# Side chains at the interface: a nanobody against a DUF397 protein

The starting design was a 121-residue nanobody (VHH), modelled against a largely helical surface of a DUF397 domain-containing protein from Streptomyces.

Target sequence: MAAAKTTTTAKSAEAKATATEFEFKGATFVIPAPLDLSDDVLDVIEDGGGERAIARAIVGQEQWATYKGLRCTIGEFNDFLDLVSEAAGFGDAGN

Starting nanobody: QVQLQESGGGVVGPGGSLRLACAFSGRFFGLYGMAWFRQTPGEERDFVAAISRSGSSTSYGDFVEGRFTITRDNAKNTVNLQMNFLKPEDTADYYCAAISRGNPEEGKYYWGQGTQVTVSS

The predicted pose of the binder on its target:
Amino acid sequence: MAAAKTTTTAKSAEAKATATEFEFKGATFVIPAPLDLSDDVLDVIEDGGGERAIARAIVGQEQWATYKGLRCTIGEFNDFLDLVSEAAGFGDAGN
Amino acid sequence: QVQLQESGGGVVGPGGSLRLACAFSGRFFGLYGMAWFRQTPGEERDFVAAISRSGSSTSYGDFVEGRFTITRDNAKNTVNLQMNFLKPEDTADYYCAAISRGNPEEGKYYWGQGTQVTVSS
């Protein structure tokens, strides 16, 4: 009797089923569950878009306008990106 | 910027095992389907394995015959290829790839630099 369970590599994060809210600099942002994201997000990836373009597609035009009204620094934008990517379920299991 | 770095290649005897790893640099790793390809000199890259964005769906090239397993860890931004029962014909450079359709110079993929696997008899 020497069978050892070796594989735990797929403790993978399943896609979230519900939207996630977060606050950033006093404004509230709502990020849809991964399967409820607009497929415009996939168009951005297929066009070779960067993380800023991906985040803009995820939050949508109205929330992007709210974000731009906060007049963030580049450093604050990186913090915003972290929140968006976590809320959308892209990298949340290891935080 | 999507950047991919493979590791874990090496030399092994027939019937041996290797575990390849691919590190993805950047955010939004979970938006990318991931794949492994392999290539021998003078030939086109052969599809080895693919895994969906969430990790819920996988596919394999016919030559894999159940010997390889692709996995991903979205919290660590990694993809692994466990290769068992290796044969001399598995000798190749192995490439990690992130799926992108908007990059015509690379087709539908962002590519890593590759890691060499050699199965010597």
């Amino acid at each position: 009797m020497a069978a050892a369970k070796t594989t735990t590599t797929a403790k993978s994060a399943e896609a979230k089923a519900t939207a996630t809210e977060f606050e950033f600099k006093g404004a509230t942002f709502v990020i849809p569950a991964p399967l409820d994201l607009s497929d415009d997000v996939l168009d951005v990836i297929e066009d070779g878009g960067g993380e800023r373009a991906i985040a803009r597609a995820i939050v949508g035009q109205e929330q992007w306008a709210t974000y731009k009204g906060l007049r963030c620094t580049i450093g604050e934008f990186n913090d915003f990106l972290d929140l968006v990517s976590e809320a959308a379920g892209f990298g949340d299991a290891g935080n | 910027q999507v950047q991919l770095q493979e590791s874990g290649g090496g030399v092994v005897g027939p019937g041996g095992s290797l575990r390849l790893a691919c590190a993805f640099s950047g955010r939004f790793f979970g938006l990318y389907g991931m794949a492994w390809f392999r290539q021998t000199p003078g030939e086109e890259r052969d599809f080895v394995a693919a895994i969906s964005r969430s990790g819920s769906s996988t596919s394999y090239g016919d030559f894999v015959e159940g010997r390889f397993t692709i996995t991903r860890d979205n919290a660590k931004n990694t993809v692994n290829l466990q290769m068992n029962f290796l044969k001399p014909e598995d000798t190749a450079d192995y490439y990690c790839a992130a799926i992108s359709r908007g990059n015509p110079e690379e087709g539908k993929y962002y590519w890593g630099q590759g890691t060499q696997v050699t199965v010597s008899s």

In the binder's CDR1 loop, R27 formed salt bridges with target E51 and D82, while F28 lay against target E51, I54, A55, I58, L81 and S85, a mostly hydrophobic patch. Binder L31 touched target V41, I45 and F90, and binder Y32 also met I45. In CDR2, R53 leaned on target L42. In CDR3, S100 and G102 hydrogen-bonded to the target backbone at I45 and E46 respectively, and R101 rested on target E46.

All structures and effects described here were computed, and none was confirmed by experiment. Numbering runs sequentially along each chain, without an antibody scheme. Each mutant carried swaps in the working design, the best binder up to that point.

## Mutant 1

Swapping R to P at position 27, S to H at position 100 and N to D at position 103 was predicted to decrease affinity. The starting design was kept.

The mutant could not be placed reliably on the target. Proline lacks both the charge and the reach with which R27 had engaged target E51 and D82, a plausible cost. Histidine may also have disturbed the hydrogen bond from binder S100 to target I45.

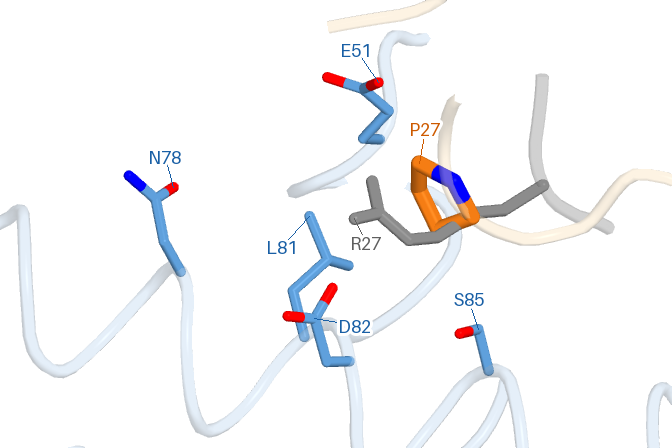
R to P at position 27, with the old side chain gray, the new one orange, and target residues including E51 and D82 blue. These views use one predicted model apiece and draw its polar contacts as dashes; the text goes by what most predictions agree on, which may be fewer bonds.

## Mutant 2

R to T at position 27, S to W at position 54 and G to S at position 102 meant a predicted loss in complex formation. None was carried forward.

No dependable binding geometry emerged. Short, neutral threonine could not reproduce the salt bridges of R27. Binder G102 had bonded to target E46 through its backbone, which serine might have constrained, whereas S54 had lacked a regular partner.

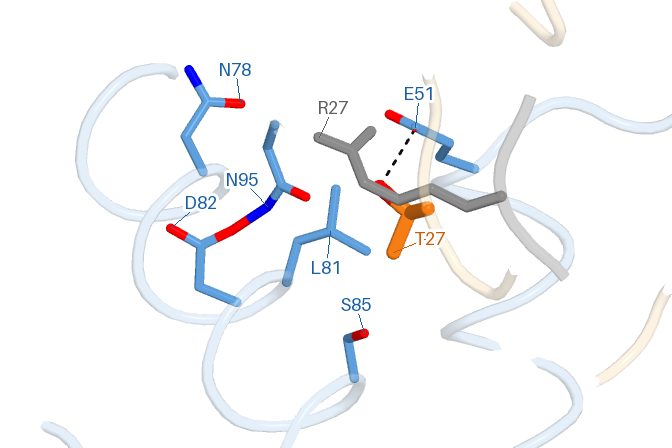
R to T at position 27, with target E51, L81 and D82.

## Mutant 3

This mutant carried G to L at position 30, L to V at position 31 and R to N at position 101. The predicted verdict was an impaired binder, and it was dropped.

Its placement was uncertain. The shorter valine may have missed target V41, I45 and F90, which leucine had reached, and asparagine offered less surface than arginine to lay against target E46.

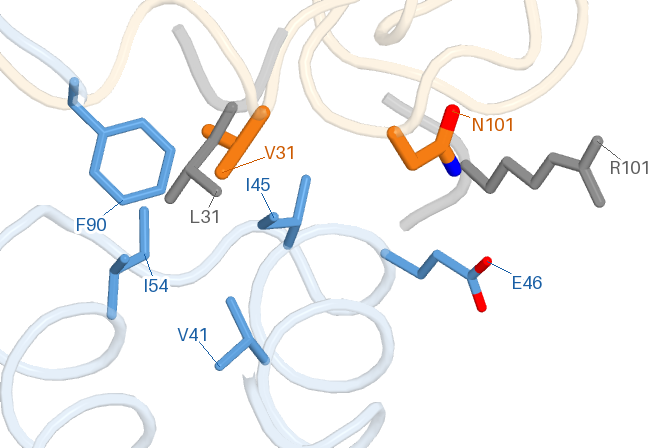
L to V at position 31 and R to N at position 101, with target V41, I45, E46 and F90.

## Mutant 4

Within the binder, G to V at position 33, G to P at position 102 and Y to I at position 109 decreased the predicted affinity. The starting design stayed.

The new contacts were unresolved. Of the replaced residues, only G102 had steadily engaged the target. Proline restricts the backbone and has no amide hydrogen, so it may have upset the pairing with target E46.

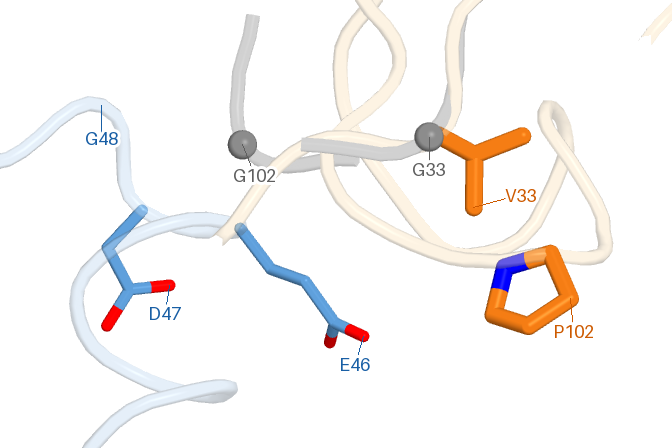
G to P at position 102 and G to V at position 33, overlaid on the earlier pose, with target E46, D47 and G48.

## Mutant 5

For G to S at position 30, I to K at position 99 and G to S at position 102, the computed consequence for binding was a loss. The swaps were discarded.

Binder G30 and I99 had only grazed target F90 and I45 respectively, while G102 had bonded to target E46. Without a trustworthy structure of the mutant, the cause remained open.

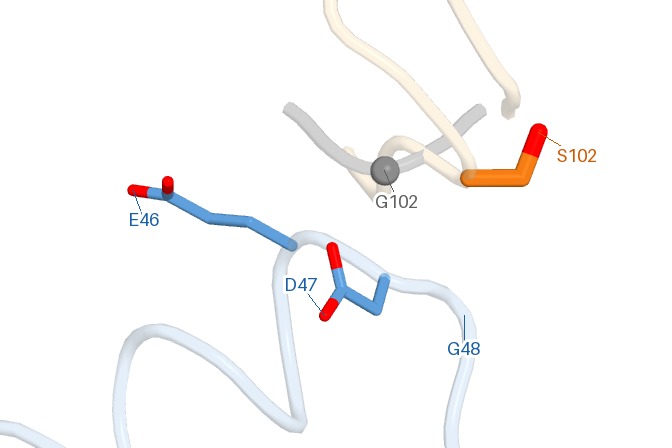
G to S at position 102, with target E46, D47 and G48.

## Mutant 6

This mutant combined G to Y at position 30, S to P at position 100 and Y to T at position 109. The predicted verdict was an improved binder, which became the working design.

Where glycine had only brushed target F90, Y30 hydrogen-bonded to the backbone of target S85 and covered A88 and G89. Such small residues leave room for an aromatic ring to approach. P100 traded serine's hydrogen bond for packing against target I45 and E46, while position 109 still had no steady partner.

The binder also shifted. Its R101 gained a salt bridge to target E46, its K108 bonded to the E46 backbone and touched target G48, and its L31 left target V41. No single swap could be credited.

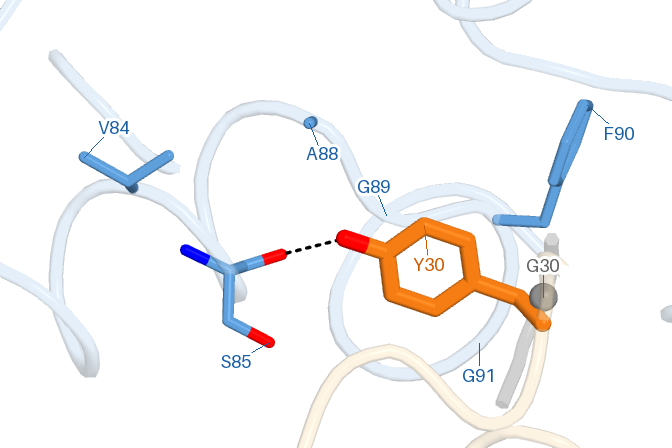
G to Y at position 30, with target S85, A88, G89 and F90.

## Mutant 7

Swapping L to H at position 31, P to E at position 100 and R to L at position 101 sharply decreased the predicted affinity. Mutant 6 remained the working design.

No convincing complex was found. Two nonpolar side chains that had met target I45 became polar, and leucine could not keep the salt bridge to target E46. The new glutamate may also have repelled E46.

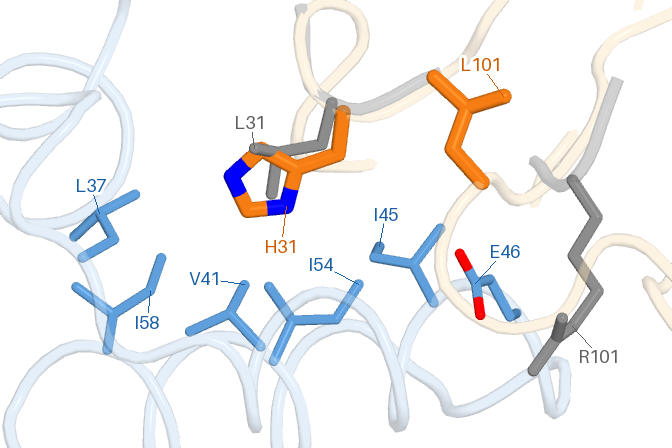
L to H at position 31 and R to L at position 101, overlaid on the earlier pose, with target V41, I45 and E46.

## Mutant 8

R to E at position 27, Y to I at position 30 and S to A at position 56 brought a large predicted loss in complex formation. The working design stood.

The mutant's orientation was unsettled, but glutamate would be expected to repel target E51 and D82, formerly partners of arginine. Isoleucine lacked the hydroxyl that had bonded to target S85. Binder S56 had merely skimmed target S12.

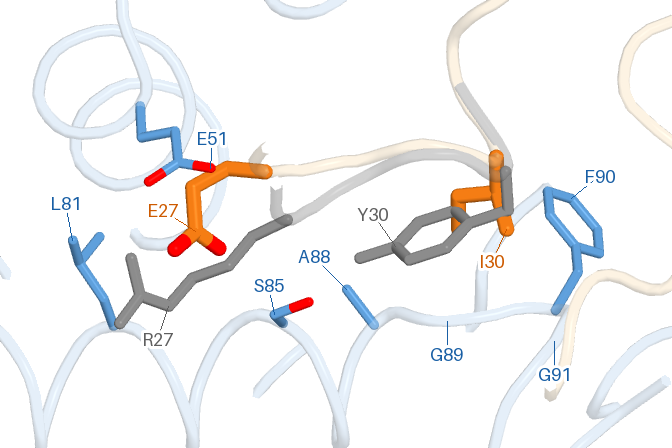
Y to I at position 30 and R to E at position 27, overlaid on the earlier pose, with target E51, S85 and A88.

## Mutant 9

Here the swaps were Y to G at position 30, L to I at position 31 and K to Y at position 108. The computed verdict was a severely impaired binder, which was set aside.

It could not be positioned with confidence. Removing the ring that had covered target A88 and G89 was a likely cost. The other swaps may have disturbed contacts with target I45, E46 and G48.

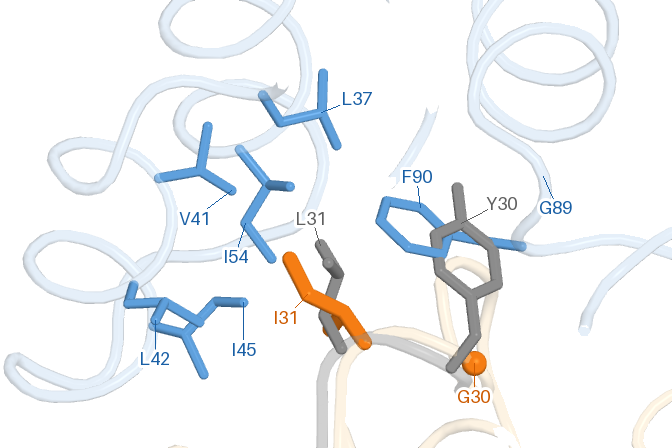
L to I at position 31 and Y to G at position 30, with target V41, I45, G89 and F90.

## Mutant 10

Within CDR3, R to N at position 101, G to L at position 107 and Y to F at position 110 lowered the expected affinity. None was kept.

The resulting interface was poorly defined. Binder G107 and Y110 had made only glancing contacts, so the loss of arginine's salt bridge to target E46 was the simplest inference.

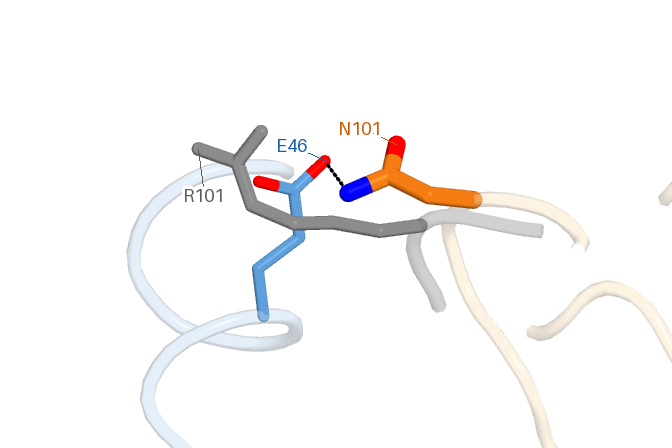
R to N at position 101, with target E46.

## Mutant 11

For Y to I at position 30 with S to A at position 56, the predicted consequence was a large loss of binding. Mutant 6 stayed in place.

Again no reliable structure emerged. This repeated mutant 8 with R27 intact, so charge reversal was not needed for a steep decline. Since S56 had scarcely met the target, suspicion fell on losing tyrosine's hold on target S85, A88 and G89.

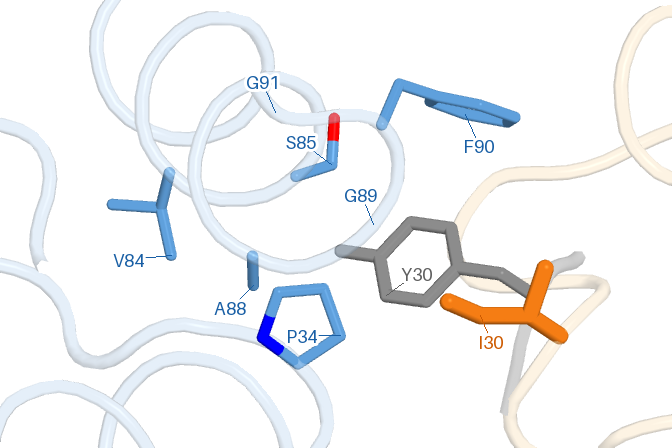
Y to I at position 30, with target S85, A88, G89 and F90.

## Mutant 12

This mutant carried F to S at position 29, S to D at position 54 and K to V at position 108. The predicted verdict was an improved binder, and all three swaps entered the working design.

D54 touched target L35, where serine had made no steady contact. Position 29 remained unengaged, and V108 gave up lysine's contacts with target E46 and G48.

As the binder resettled, R27 lost a backbone hydrogen bond to target E51 but bonded to the backbone of target N78. The F28 backbone bonded to target S85, and L31 regained target V41. The benefit may have come from this overall fit.

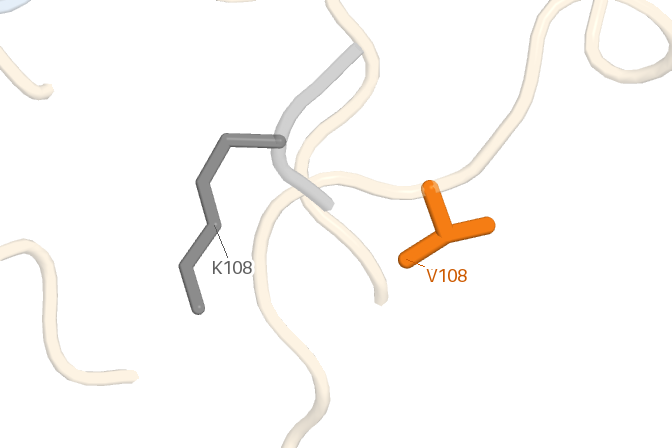
K to V at position 108, with the old binder overlaid on the new pose.

## Mutant 13

Within CDR1, Y to S at position 30 and L to M at position 31 decreased the predicted affinity. Mutant 12 remained the working design.

S30 only brushed target F90, losing the hydrogen bond to S85 and the packing on A88 and G89. A hydroxyl without tyrosine's reach was apparently insufficient. M31 kept target I45 but missed V41, and a new backbone bond from binder Q1 to target E51 did not compensate.

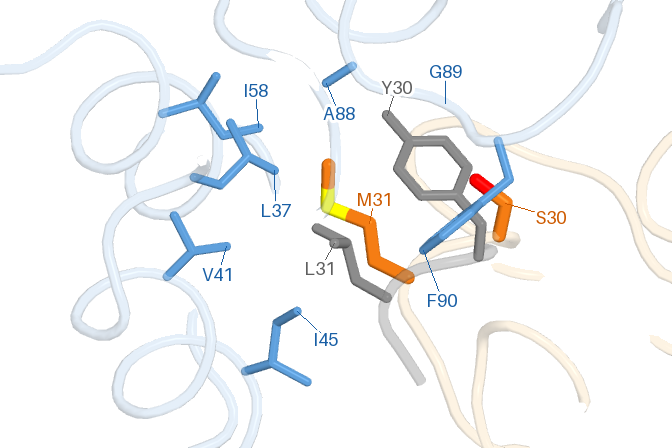
L to M at position 31 and Y to S at position 30, with target V41, I45, A88 and F90.

## Mutant 14

F to M at position 28, Y to V at position 30 and R to K at position 53 produced a large computed loss in complex formation. All were discarded.

The new arrangement was uncertain. Flexible methionine may have fitted the patch around target I54, I58 and L81 less well than a flat ring, and valine could not supply tyrosine's hydrogen bond. Whether lysine preserved the contact with target L42 was unknown.

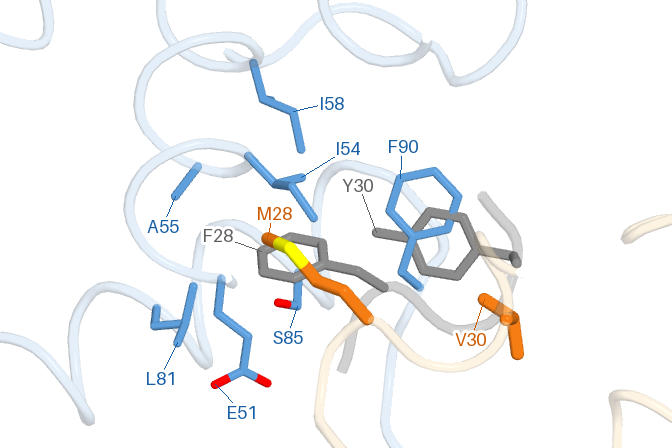
F to M at position 28 and Y to V at position 30, with target I54, I58, L81 and S85.

## Mutant 15

This mutant paired R to Y at position 27 with R to E at position 101. The predicted verdict was an impaired binder, leaving the working design unchanged.

Y27 still lay against target E51 and L81 and hydrogen-bonded to D82, but the salt bridges were gone. E101 put a negative charge beside target E46, replacing attraction with probable repulsion. Both swaps seemed ill suited to this acidic surface.

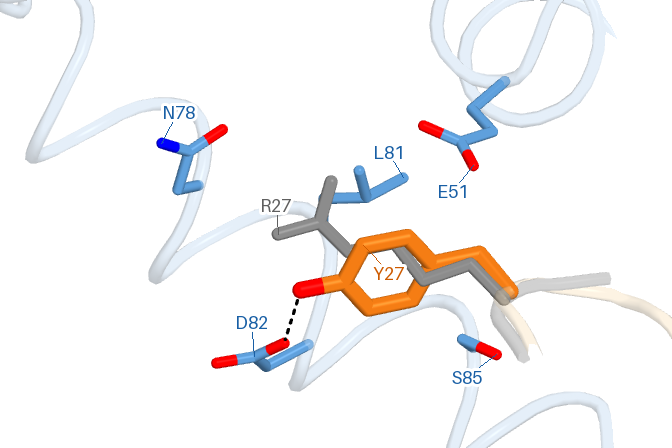
R to Y at position 27, with target E51, L81 and D82.

## Mutant 16

Within CDR3, I to A at position 99 and G to E at position 102 increased the predicted affinity. This became the working design.

Neither position held a steady target contact just before or after the swaps, so direct contacts did not explain the gain. The binder moved, and its Q1 backbone bonded to target E51. Binder R101 exchanged its salt bridge with target E46 for a hydrogen bond to that residue's backbone, and binder L31 left target V41.

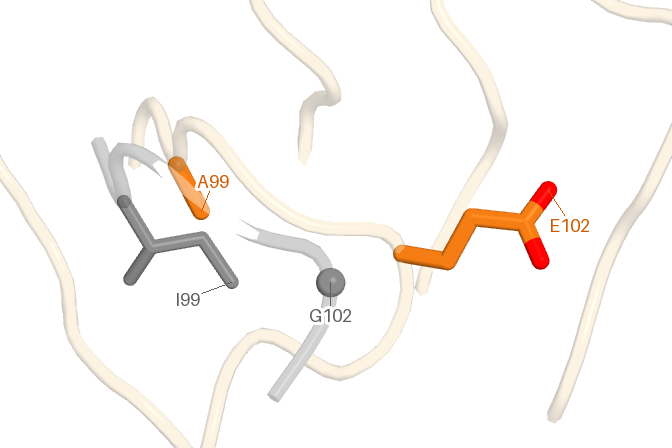
I to A at position 99 and G to E at position 102.

## Mutant 17

For Y to G at position 30 and P to S at position 100, the predicted consequence was a large loss of binding. Mutant 16 was retained.

Both swaps restored starting residues. In a shifted pose, G30 paired with the backbone of target F90 but lacked tyrosine's packing, and S100 hardly reached target I45 and E46. Binder L31 gained target V41 and F90, while binder N74 lost F90. The result supported the joint value of Y30 and P100 without separating them.

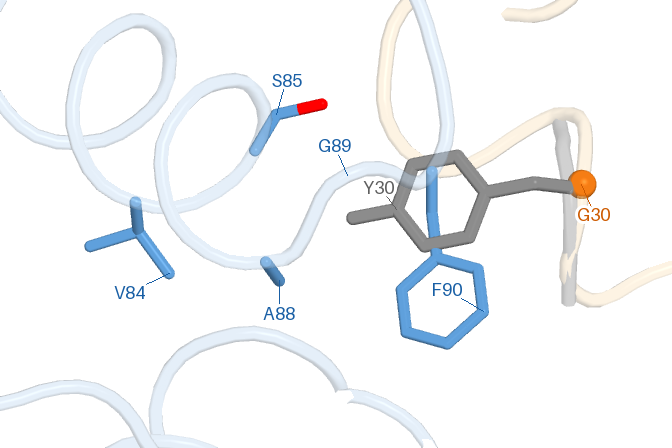
Y to G at position 30, with target S85, A88, G89 and F90.

## Mutant 18

This mutant carried R to N at position 27 and P to Y at position 100. The predicted verdict was a severely impaired binder, and it was not adopted.

N27 hydrogen-bonded to target D82 and S85 but formed no salt bridges. Y100 still lay against target I45 and E46, yet the binder shifted and R101 lost its bond to the target E46 backbone. Losing arginine's charge, proline's rigidity or both may have been responsible.

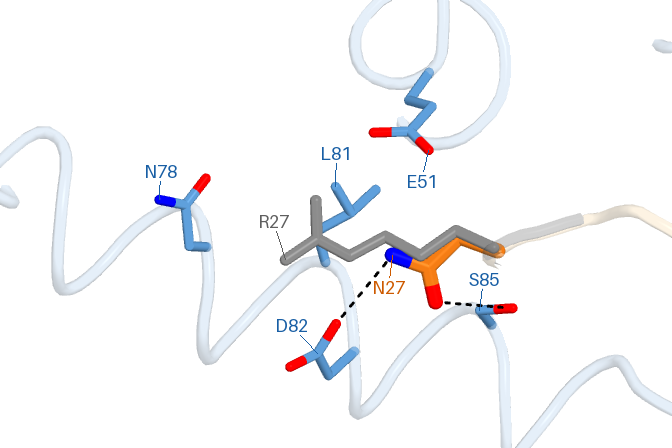
R to N at position 27, with target E51, D82 and S85.

## The resulting design

Mutant 16 was the best overall, with far better predicted binding than the start. It had acquired S29, Y30, D54, A99, P100, E102, V108 and T109, and its interface was modelled with confidence.

Final sequence: QVQLQESGGGVVGPGGSLRLACAFSGRFSYLYGMAWFRQTPGEERDFVAAISRDGSSTSYGDFVEGRFTITRDNAKNTVNLQMNFLKPEDTADYYCAAAPRENPEEGVTYWGQGTQVTVSS

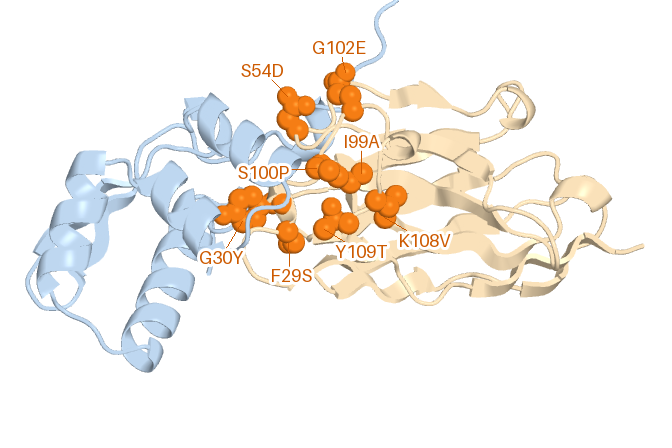
The final complex, with the target pale blue, the binder pale orange, and side chains differing from the start as orange spheres.

## What this target wants from a binder

The predictions favored an interface built around CDR1: a long, positive arginine at position 27 for target E51 and D82, phenylalanine at 28 for the hydrophobic patch around target I54, I58 and L81, and tyrosine at 30 to bond to target S85 and cover A88 to F90. Binder L31 and Y32 supplied nonpolar surface for target I45.

In CDR3, they favored proline at 100 against target I45 and E46, with arginine at 101 beside E46. Binder R53 and D54 added contacts with target L42 and L35. Binder positions 29, 99, 102, 108 and 109 accepted changes and ended without steady contacts.

The predictions argued against neutral or acidic replacements at binder positions 27 and 101, removing the rings at 28 and 30, and replacing L31 or P100. Because swaps always came in groups, these preferences remained inferences, best supported for R27 and Y30, where varied replacements consistently accompanied weaker predicted binding.